The starting design was a helical minibinder of 67 residues, modelled against a CBS domain-containing protein from unclassified Acidobacteriota.

Target sequence: MLATGKAQMTVEEALRDERLASLPLSAPVWVPRGTSLRETLRLMREQGVGCVLVCEDDRPVGIFTERDVLNKLIGSGVSESEAVDRFMTADPACLTPRHTLGDAVRMMTGHGYRHIPLLDERGRRSGLVAARDIVNYIAEHFPAEVVNLPPRLHQMFNTPEGG

Starting binder: MSEFKEITEEMVEKVIKVLRKSKRYTPEKEKLLQAAKKDPELRKENDDAWVSFMVEIIVDRILEEKA

Structure prediction before any mutation:
Amino acid sequence: MLATGKAQMTVEEALRDERLASLPLSAPVWVPRGTSLRETLRLMREQGVGCVLVCEDDRPVGIFTERDVLNKLIGSGVSESEAVDRFMTADPACLTPRHTLGDAVRMMTGHGYRHIPLLDERGRRSGLVAARDIVNYIAEHFPAEVVNLPPRLHQMFNTPEGG
Amino acid sequence: MSEFKEITEEMVEKVIKVLRKSKRYTPEKEKLLQAAKKDPELRKENDDAWVSFMVEIIVDRILEEKA
């Protein structure tokens, strides 16, 4: 915890140089292929998460998010017994633990992603980086810079629960 | 493209209809959604918080049907 020897590091240098592997990321919440929508939604609510990875063994094959609920489930007449697979984003955009903090920020702000799966060298789930993780990092290491975060990321920091 | 870029008035209206059928309806929740429906800048600047709020309403309704 006291390993920072980088006196005077700027937030710009951290974005360029910090690897996702170095962040204290939460383990991803996940379900196997074929898991029902109802069970997936119950798990999201129970765990307080905005997304769930859908996996075949250790391999993420999809991601299902709060935005999928809005886009695909409201008013649709969909049976909640249907598999989440039918509504997930297959083959989601992913990063690796060797990618930088800046890579994640660019993907989140540029494409509207709030959660990015991390894969190891063999394509197995390795983690998940959320906008909240980035906001927490900035708040801990650069507290004066928190007010300079993009509004979307800043709002995640101020929200008591994910999303 | 799996993610949408902005919350639309149509999305908010659909969530209001779901809320009105929910056992967890409150007039305060509807007032918040009506404000978001009328004000695109409000939805845009705080969209992650609005998404989470709306999703909670939808999920609560779905889970109520089998509770």

The binder rested mainly on its fourth helix. Its Val51, Met54, Val55, Ile58, Val59 and Ile62 covered a largely nonpolar stretch of the target that included Leu41, Val69, Leu70 and Ile74. Acidic binder residues flanked this strip: Asp47 and Asp48 paired with target Arg67 and Arg114, while Glu56 and Asp60 paired with target Arg45.

All structures and binding outcomes described here were computed, not measured. Each trial made one replacement in the parent sequence, meaning the best design up to that point, and was judged against it.

## Trial 1: position 4

The replacement p.Phe4Ile was predicted to be harmful. In the binder's N-terminal loop, Phe4 had lain against target Arg67, Leu70 and Asn71, whereas isoleucine met Gly112 instead. A smaller, branched side chain may have been a poor substitute for the aromatic ring.

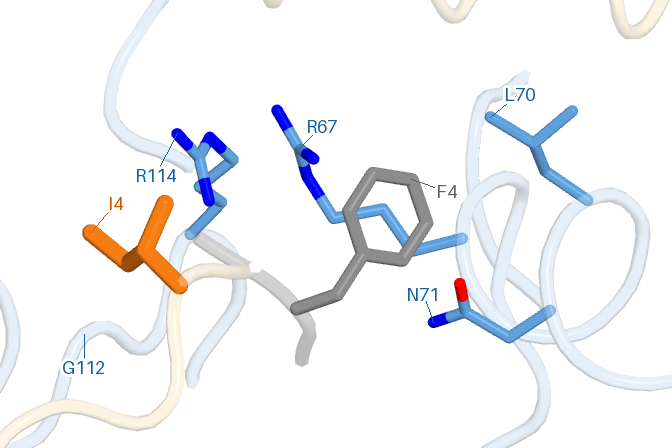
The p.Phe4Ile site with target Arg67, Leu70, Asn71, Gly112 and Arg114; in close-ups the old side chain is gray, the new one orange and target residues blue. Throughout, dashed lines are the polar contacts of just the one model drawn; the description keeps to bonds found in a majority of the models.

## Trial 2: position 47

In the fourth helix, p.Asp47Gly was expected to hurt. The aspartate's salt bridges to target Arg67 and Arg114 vanished, and glycine only grazed target Asn158. Lost charge pairing was a likely cause, perhaps compounded by glycine's tendency to loosen helices.

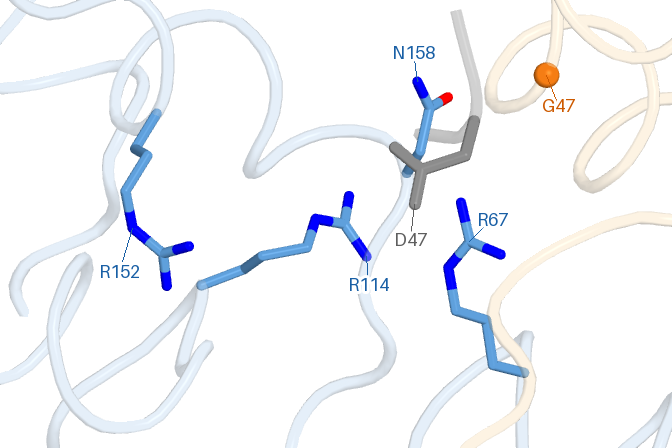
Close-up of p.Asp47Gly with target Arg67, Arg114, Arg152 and Asn158.

## Trial 3: position 59

The change p.Val59Glu was predicted to be very harmful. Like valine, glutamate touched target Leu41, and it also reached target Arg45 and formed a salt bridge. That gain probably could not repay the cost of putting a charge in the nonpolar strip, where it would have to shed water.

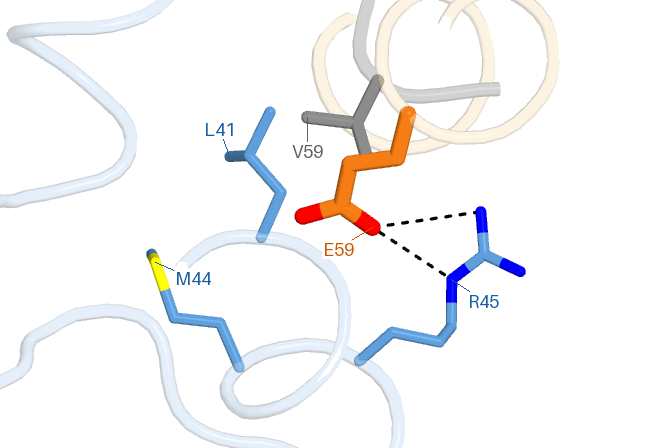
Close-up of p.Val59Glu with target Leu41, Met44 and Arg45.

## Trial 4: position 62

Further along the helix, p.Ile62Gln was expected to hurt. The backbone hydrogen bond to target Arg38 survived, but the contact with target Leu41 did not. A polar amide presumably made a poorer partner for leucine than isoleucine's hydrocarbon had.

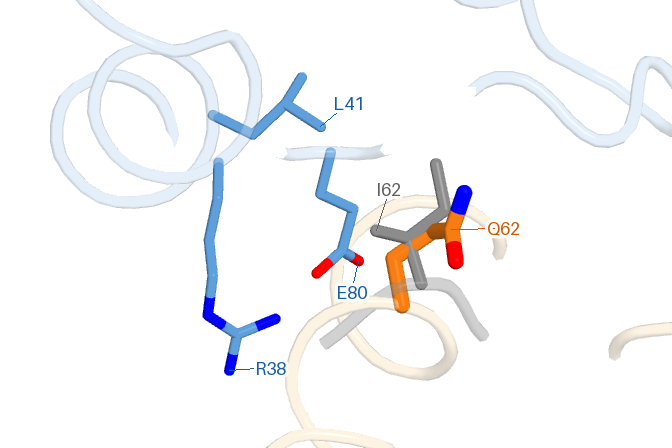
Close-up of p.Ile62Gln with target Arg38, Leu41 and Glu80.

## Trial 5: position 60

The replacement p.Asp60Glu was predicted to be harmless, with no clear gain, and was not kept. The longer acid preserved the salt bridge to target Arg45, while binder Glu56 lost its hold on that arginine. One acidic partner there may have been enough.

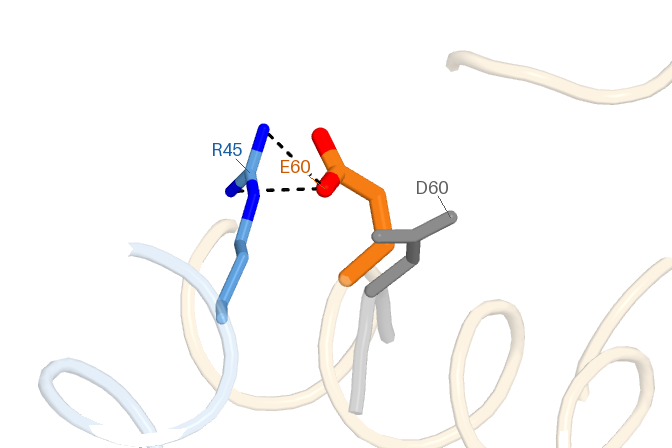
Close-up of p.Asp60Glu with target Arg45.

## Trial 6: position 66

In the binder's C-terminal tail, p.Lys66Gln was expected to make little difference. Lysine had leaned on target Glu80, and glutamine lay against target Arg38 instead. One peripheral contact seemed as good as the other, and the parent sequence kept its lysine.

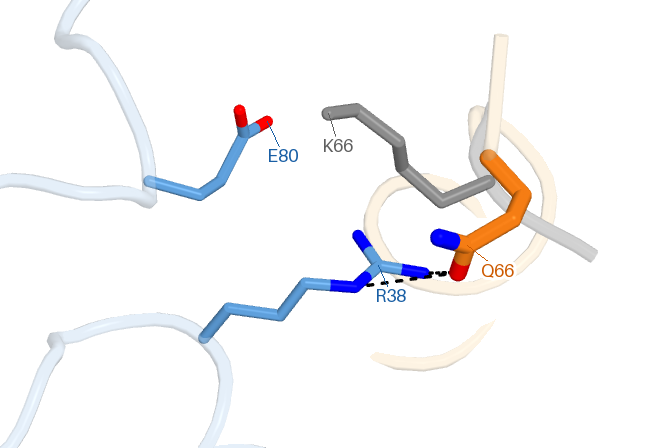
Close-up of p.Lys66Gln with target Arg38 and Glu80.

## Trial 7: position 46

Just before the fourth helix, p.Asn46Asp was predicted to be helpful, and it entered the parent sequence. Asparagine had only brushed target Gln155, aspartate made no lasting contact, and binder Glu45 lost a backbone hydrogen bond to Gln155. The contacts therefore did not explain the gain. Aspartate often stabilizes the start of a helix, and its charge might also have suited the arginine-rich target surface, but both ideas were conjecture.

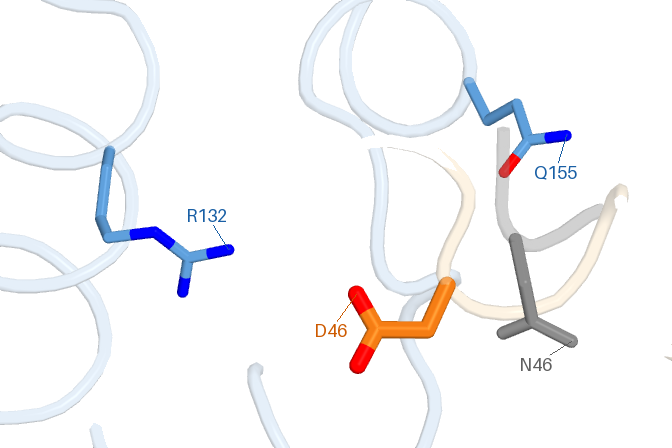
Close-up of p.Asn46Asp with target Arg132 and Gln155.

## Trial 8: position 51

Within the nonpolar strip, p.Val51His was expected to hurt badly. Valine had nestled among target Glu66, Arg67 and Leu70, but histidine reached only Leu70. The binder also lost the salt bridge from Asp48 to target Arg67, the hydrogen bond from Ser52 to target Glu66 and the contact of Met11 with target Leu70. The larger, polar ring apparently disturbed its whole neighbourhood.

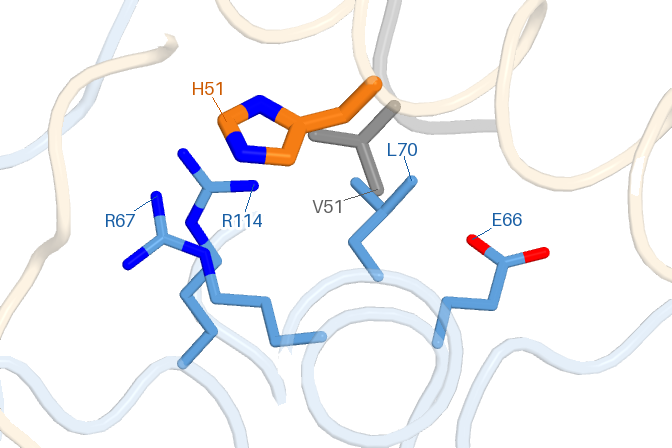
Close-up of p.Val51His with target Glu66, Arg67, Leu70 and Arg114.

## Trial 9: position 2

Near the binder's N-terminus, p.Ser2Gln was predicted to be harmless but brought no advantage, so serine stayed. Serine had skimmed target His111, and glutamine came just as lightly against target Asn71, Lys72 and Thr89. Neither appeared to anchor the loop.

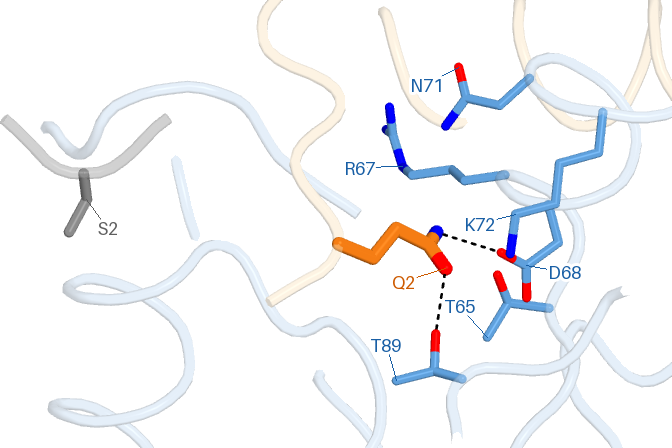
Close-up of p.Ser2Gln, with the old binder laid onto the new pose, showing target Thr65, Arg67, Asp68, Asn71, Lys72 and Thr89.

## Trial 10: position 63

At the end of the fourth helix, p.Leu63Ile was predicted to be strongly harmful. Leucine had rested against target Arg38 and Arg42, whose long side chains offer nonpolar surface as well as charge. Isoleucine kept only the backbone hydrogen bond to Arg38. Because the two residues are isomers, shape was the likely cause: isoleucine branches closer to the backbone.

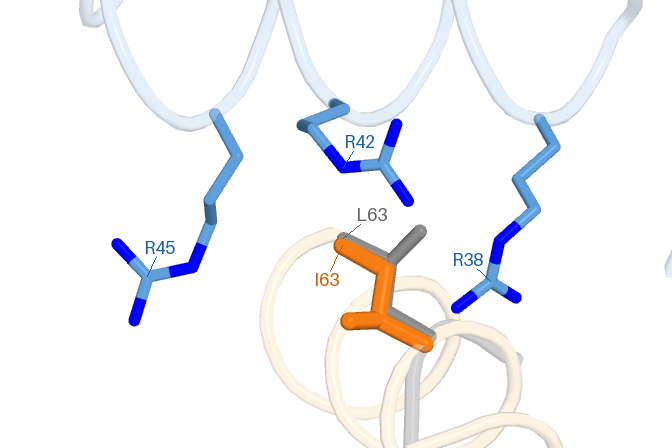
Close-up of p.Leu63Ile with target Arg38, Arg42 and Arg45.

## Trial 11: position 55

In the middle of the strip, p.Val55Thr was expected to help, and it joined Asp46 in the parent sequence. Threonine stayed against target Glu66 and Val69, gave up Leu70 and added a hydrogen bond to the backbone of Glu66. Binder Val59 also gained contact with target Val69, while Leu63 slipped off target Arg38. Threonine has nearly the shape of valine, so it probably supplied a well-placed hydroxyl without crowding the site.

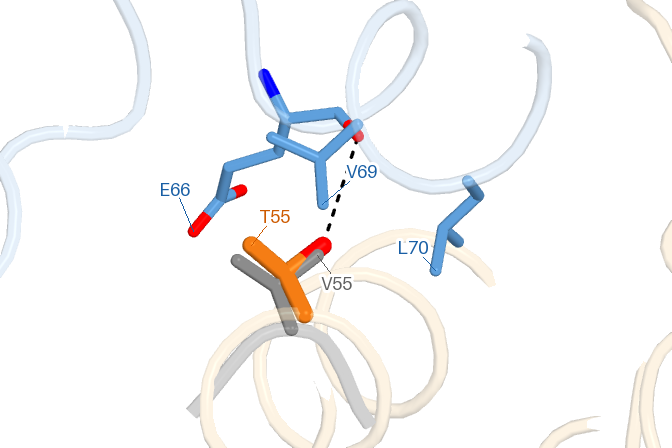
Close-up of p.Val55Thr with target Glu66, Val69 and Leu70.

## Trial 12: position 65

The tail replacement p.Glu65Tyr was expected to hurt severely. Glutamate had sat near the like-charged target Glu80, but its backbone had made a hydrogen bond to target Arg38. With tyrosine that bond was gone, both residues were only faintly touched, and the binder shifted on the target. The bulky ring may have been hard to accommodate.

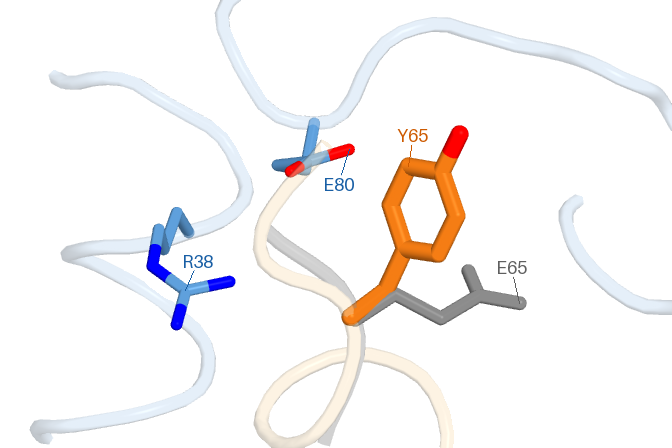
Close-up of p.Glu65Tyr with target Arg38 and Glu80.

## Trial 13: position 52

Back in the fourth helix, p.Ser52His was predicted to be harmless. Histidine preserved serine's hydrogen bond to target Glu66 and also lay against that residue, while binder Met1 picked up target Thr89 and Pro92. The extra contacts brought no clear benefit, and serine was retained.

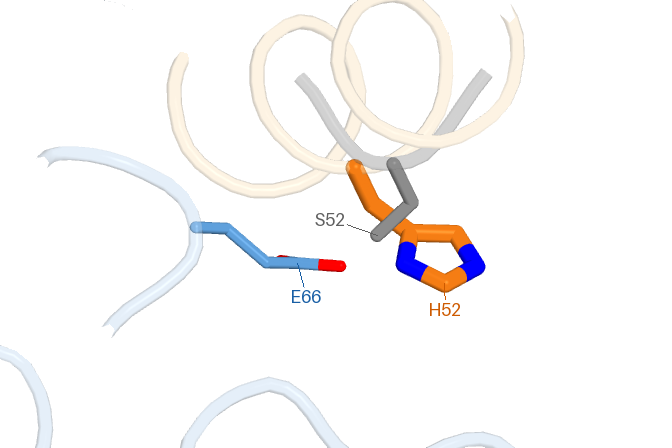
Close-up of p.Ser52His with target Glu66.

## Trial 14: position 4

The replacement p.Phe4Val was expected to hurt. In the current parent sequence Phe4 no longer held a stable contact with the target, and valine made none either, although the binder changed its placement. Direct contacts could not explain the loss. Phenylalanine may have mattered for the conformation of the binder's own loop, which would fit the isoleucine result too.

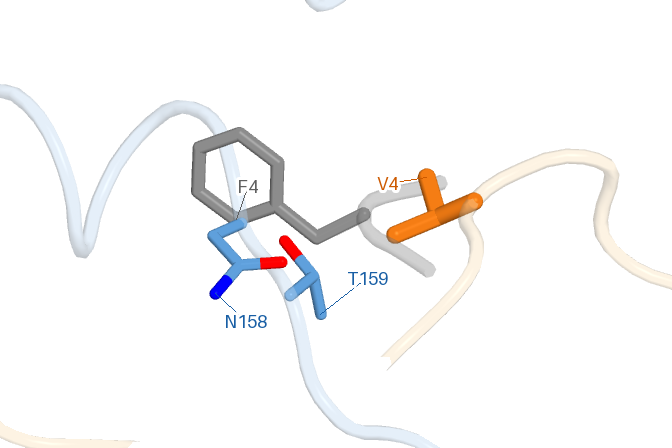
Close-up of p.Phe4Val, with the old binder laid onto the new pose, showing target Asn158 and Thr159.

## Trial 15: position 4

At the same site, p.Phe4Asp was predicted to be very harmful. Aspartate formed salt bridges to target Arg114 and Arg152 where phenylalanine had been free of the target, so the contacts alone looked favorable. Isoleucine, valine and aspartate had all fallen short, suggesting a need for a large or aromatic side chain that charge pairing could not meet.

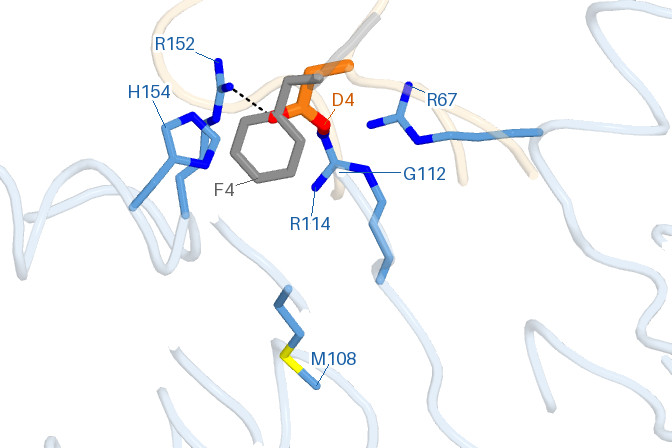
Close-up of p.Phe4Asp with target Arg67, Met108, Gly112, Arg114, Arg152 and His154.

## Trial 16: position 65

The charge reversal p.Glu65Lys was expected neither to help nor to hurt, and was left out. Lysine removed the like-charge encounter with target Glu80 and kept the backbone hydrogen bond to target Arg38. Taken with the tyrosine result, this suggested that the backbone's position mattered more than the side chain's charge.

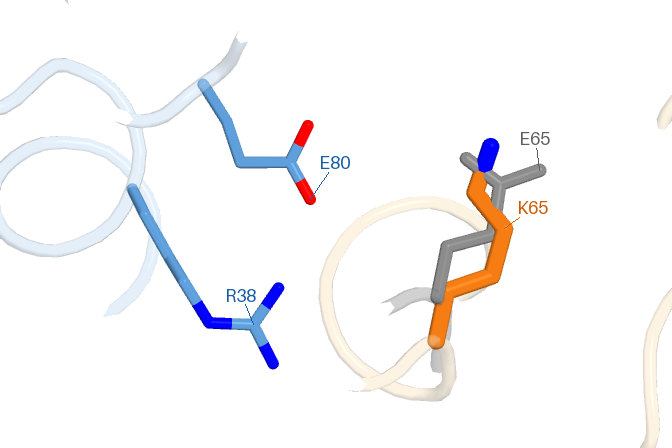
Close-up of p.Glu65Lys with target Arg38 and Glu80.

## Trial 17: position 52

The change p.Ser52Asn was predicted to be highly harmful. Asparagine kept the hydrogen bond to target Glu66 and rested against it, just as the tolerated histidine had. The contacts left the difference unexplained, and size could not account for it, since histidine is larger.

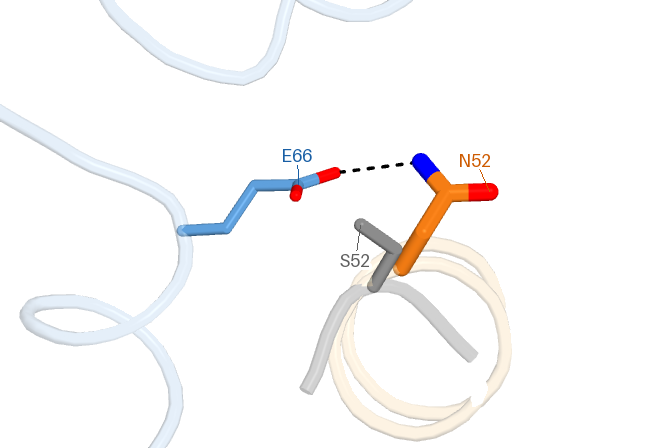
Close-up of p.Ser52Asn with target Glu66.

## Trial 18: position 48

Early in the fourth helix, p.Asp48Ser was expected to hurt. Aspartate had held a salt bridge to target Arg114, whereas serine merely brushed target Arg67 and the binder moved. That charge pair had probably helped to position this end of the helix.

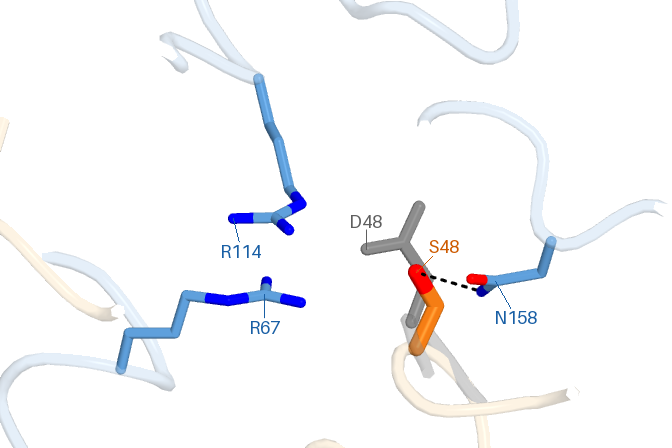
Close-up of p.Asp48Ser with target Arg67, Arg114 and Asn158.

## Trial 19: position 2

The replacement p.Ser2Leu was predicted to be harmless, and the parent sequence stayed unchanged. Serine had no persistent target contact by then, and leucine only grazed target His111 and Gly112. As with glutamine, the position appeared too loosely engaged to matter.

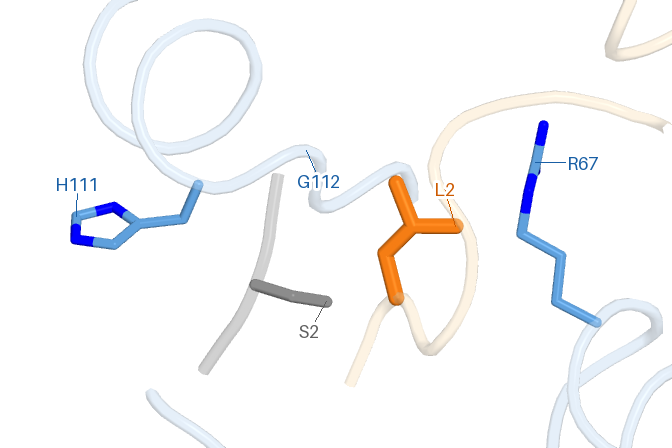
Close-up of p.Ser2Leu, with the old binder laid onto the new pose, showing target Arg67, His111 and Gly112.

## The resulting design

The best design overall carried p.Asn46Asp + p.Val55Thr. It was predicted to bind far better than the starting design, and its interface was modelled with confidence.

Final binder: MSEFKEITEEMVEKVIKVLRKSKRYTPEKEKLLQAAKKDPELRKEDDDAWVSFMTEIIVDRILEEKA

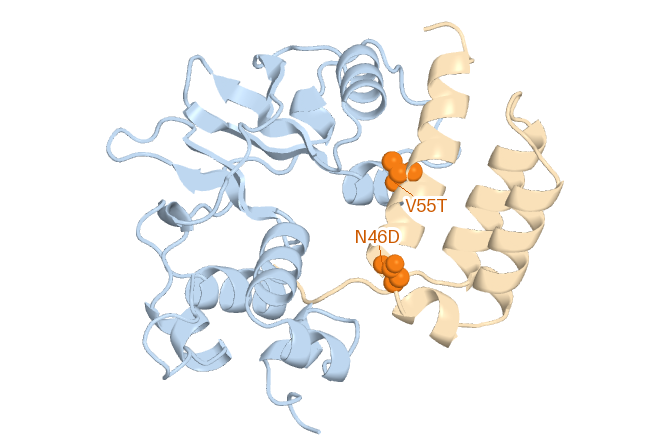
The whole final complex, with the target pale blue, the binder pale orange and the side chains that differ from the start as orange spheres.

The predictions favored a binder whose fourth helix laid a closely fitted, mostly nonpolar face across target Leu41, Val69, Leu70 and Ile74. On the binder, that meant compact valines at 51 and 59, isoleucine at 62 and leucine at 63, beside target Arg42. Met54 and Ile58 completed the face but were never varied. Position 55 preferred threonine, whose hydroxyl could reach the backbone of target Glu66.

Around that face, the predictions favored acidic binder residues: Asp48 opposite target Arg114, either acid at 60 opposite target Arg45, and Asp47 over glycine. They also favored serine or histidine at 52, a tail whose backbone could bond to target Arg38, and Asp46 and Phe4, although neither held a steady contact in the final model. Binder positions 2 and 66 tolerated the changes tried.

The predictions argued against histidine at 51, glutamate at 59, glutamine at 62, isoleucine at 63, asparagine at 52, tyrosine at 65 and smaller side chains at 4. New salt bridges to this target's arginines were no guarantee of better predicted binding, and they were best not sought at the cost of a well-suited nonpolar residue.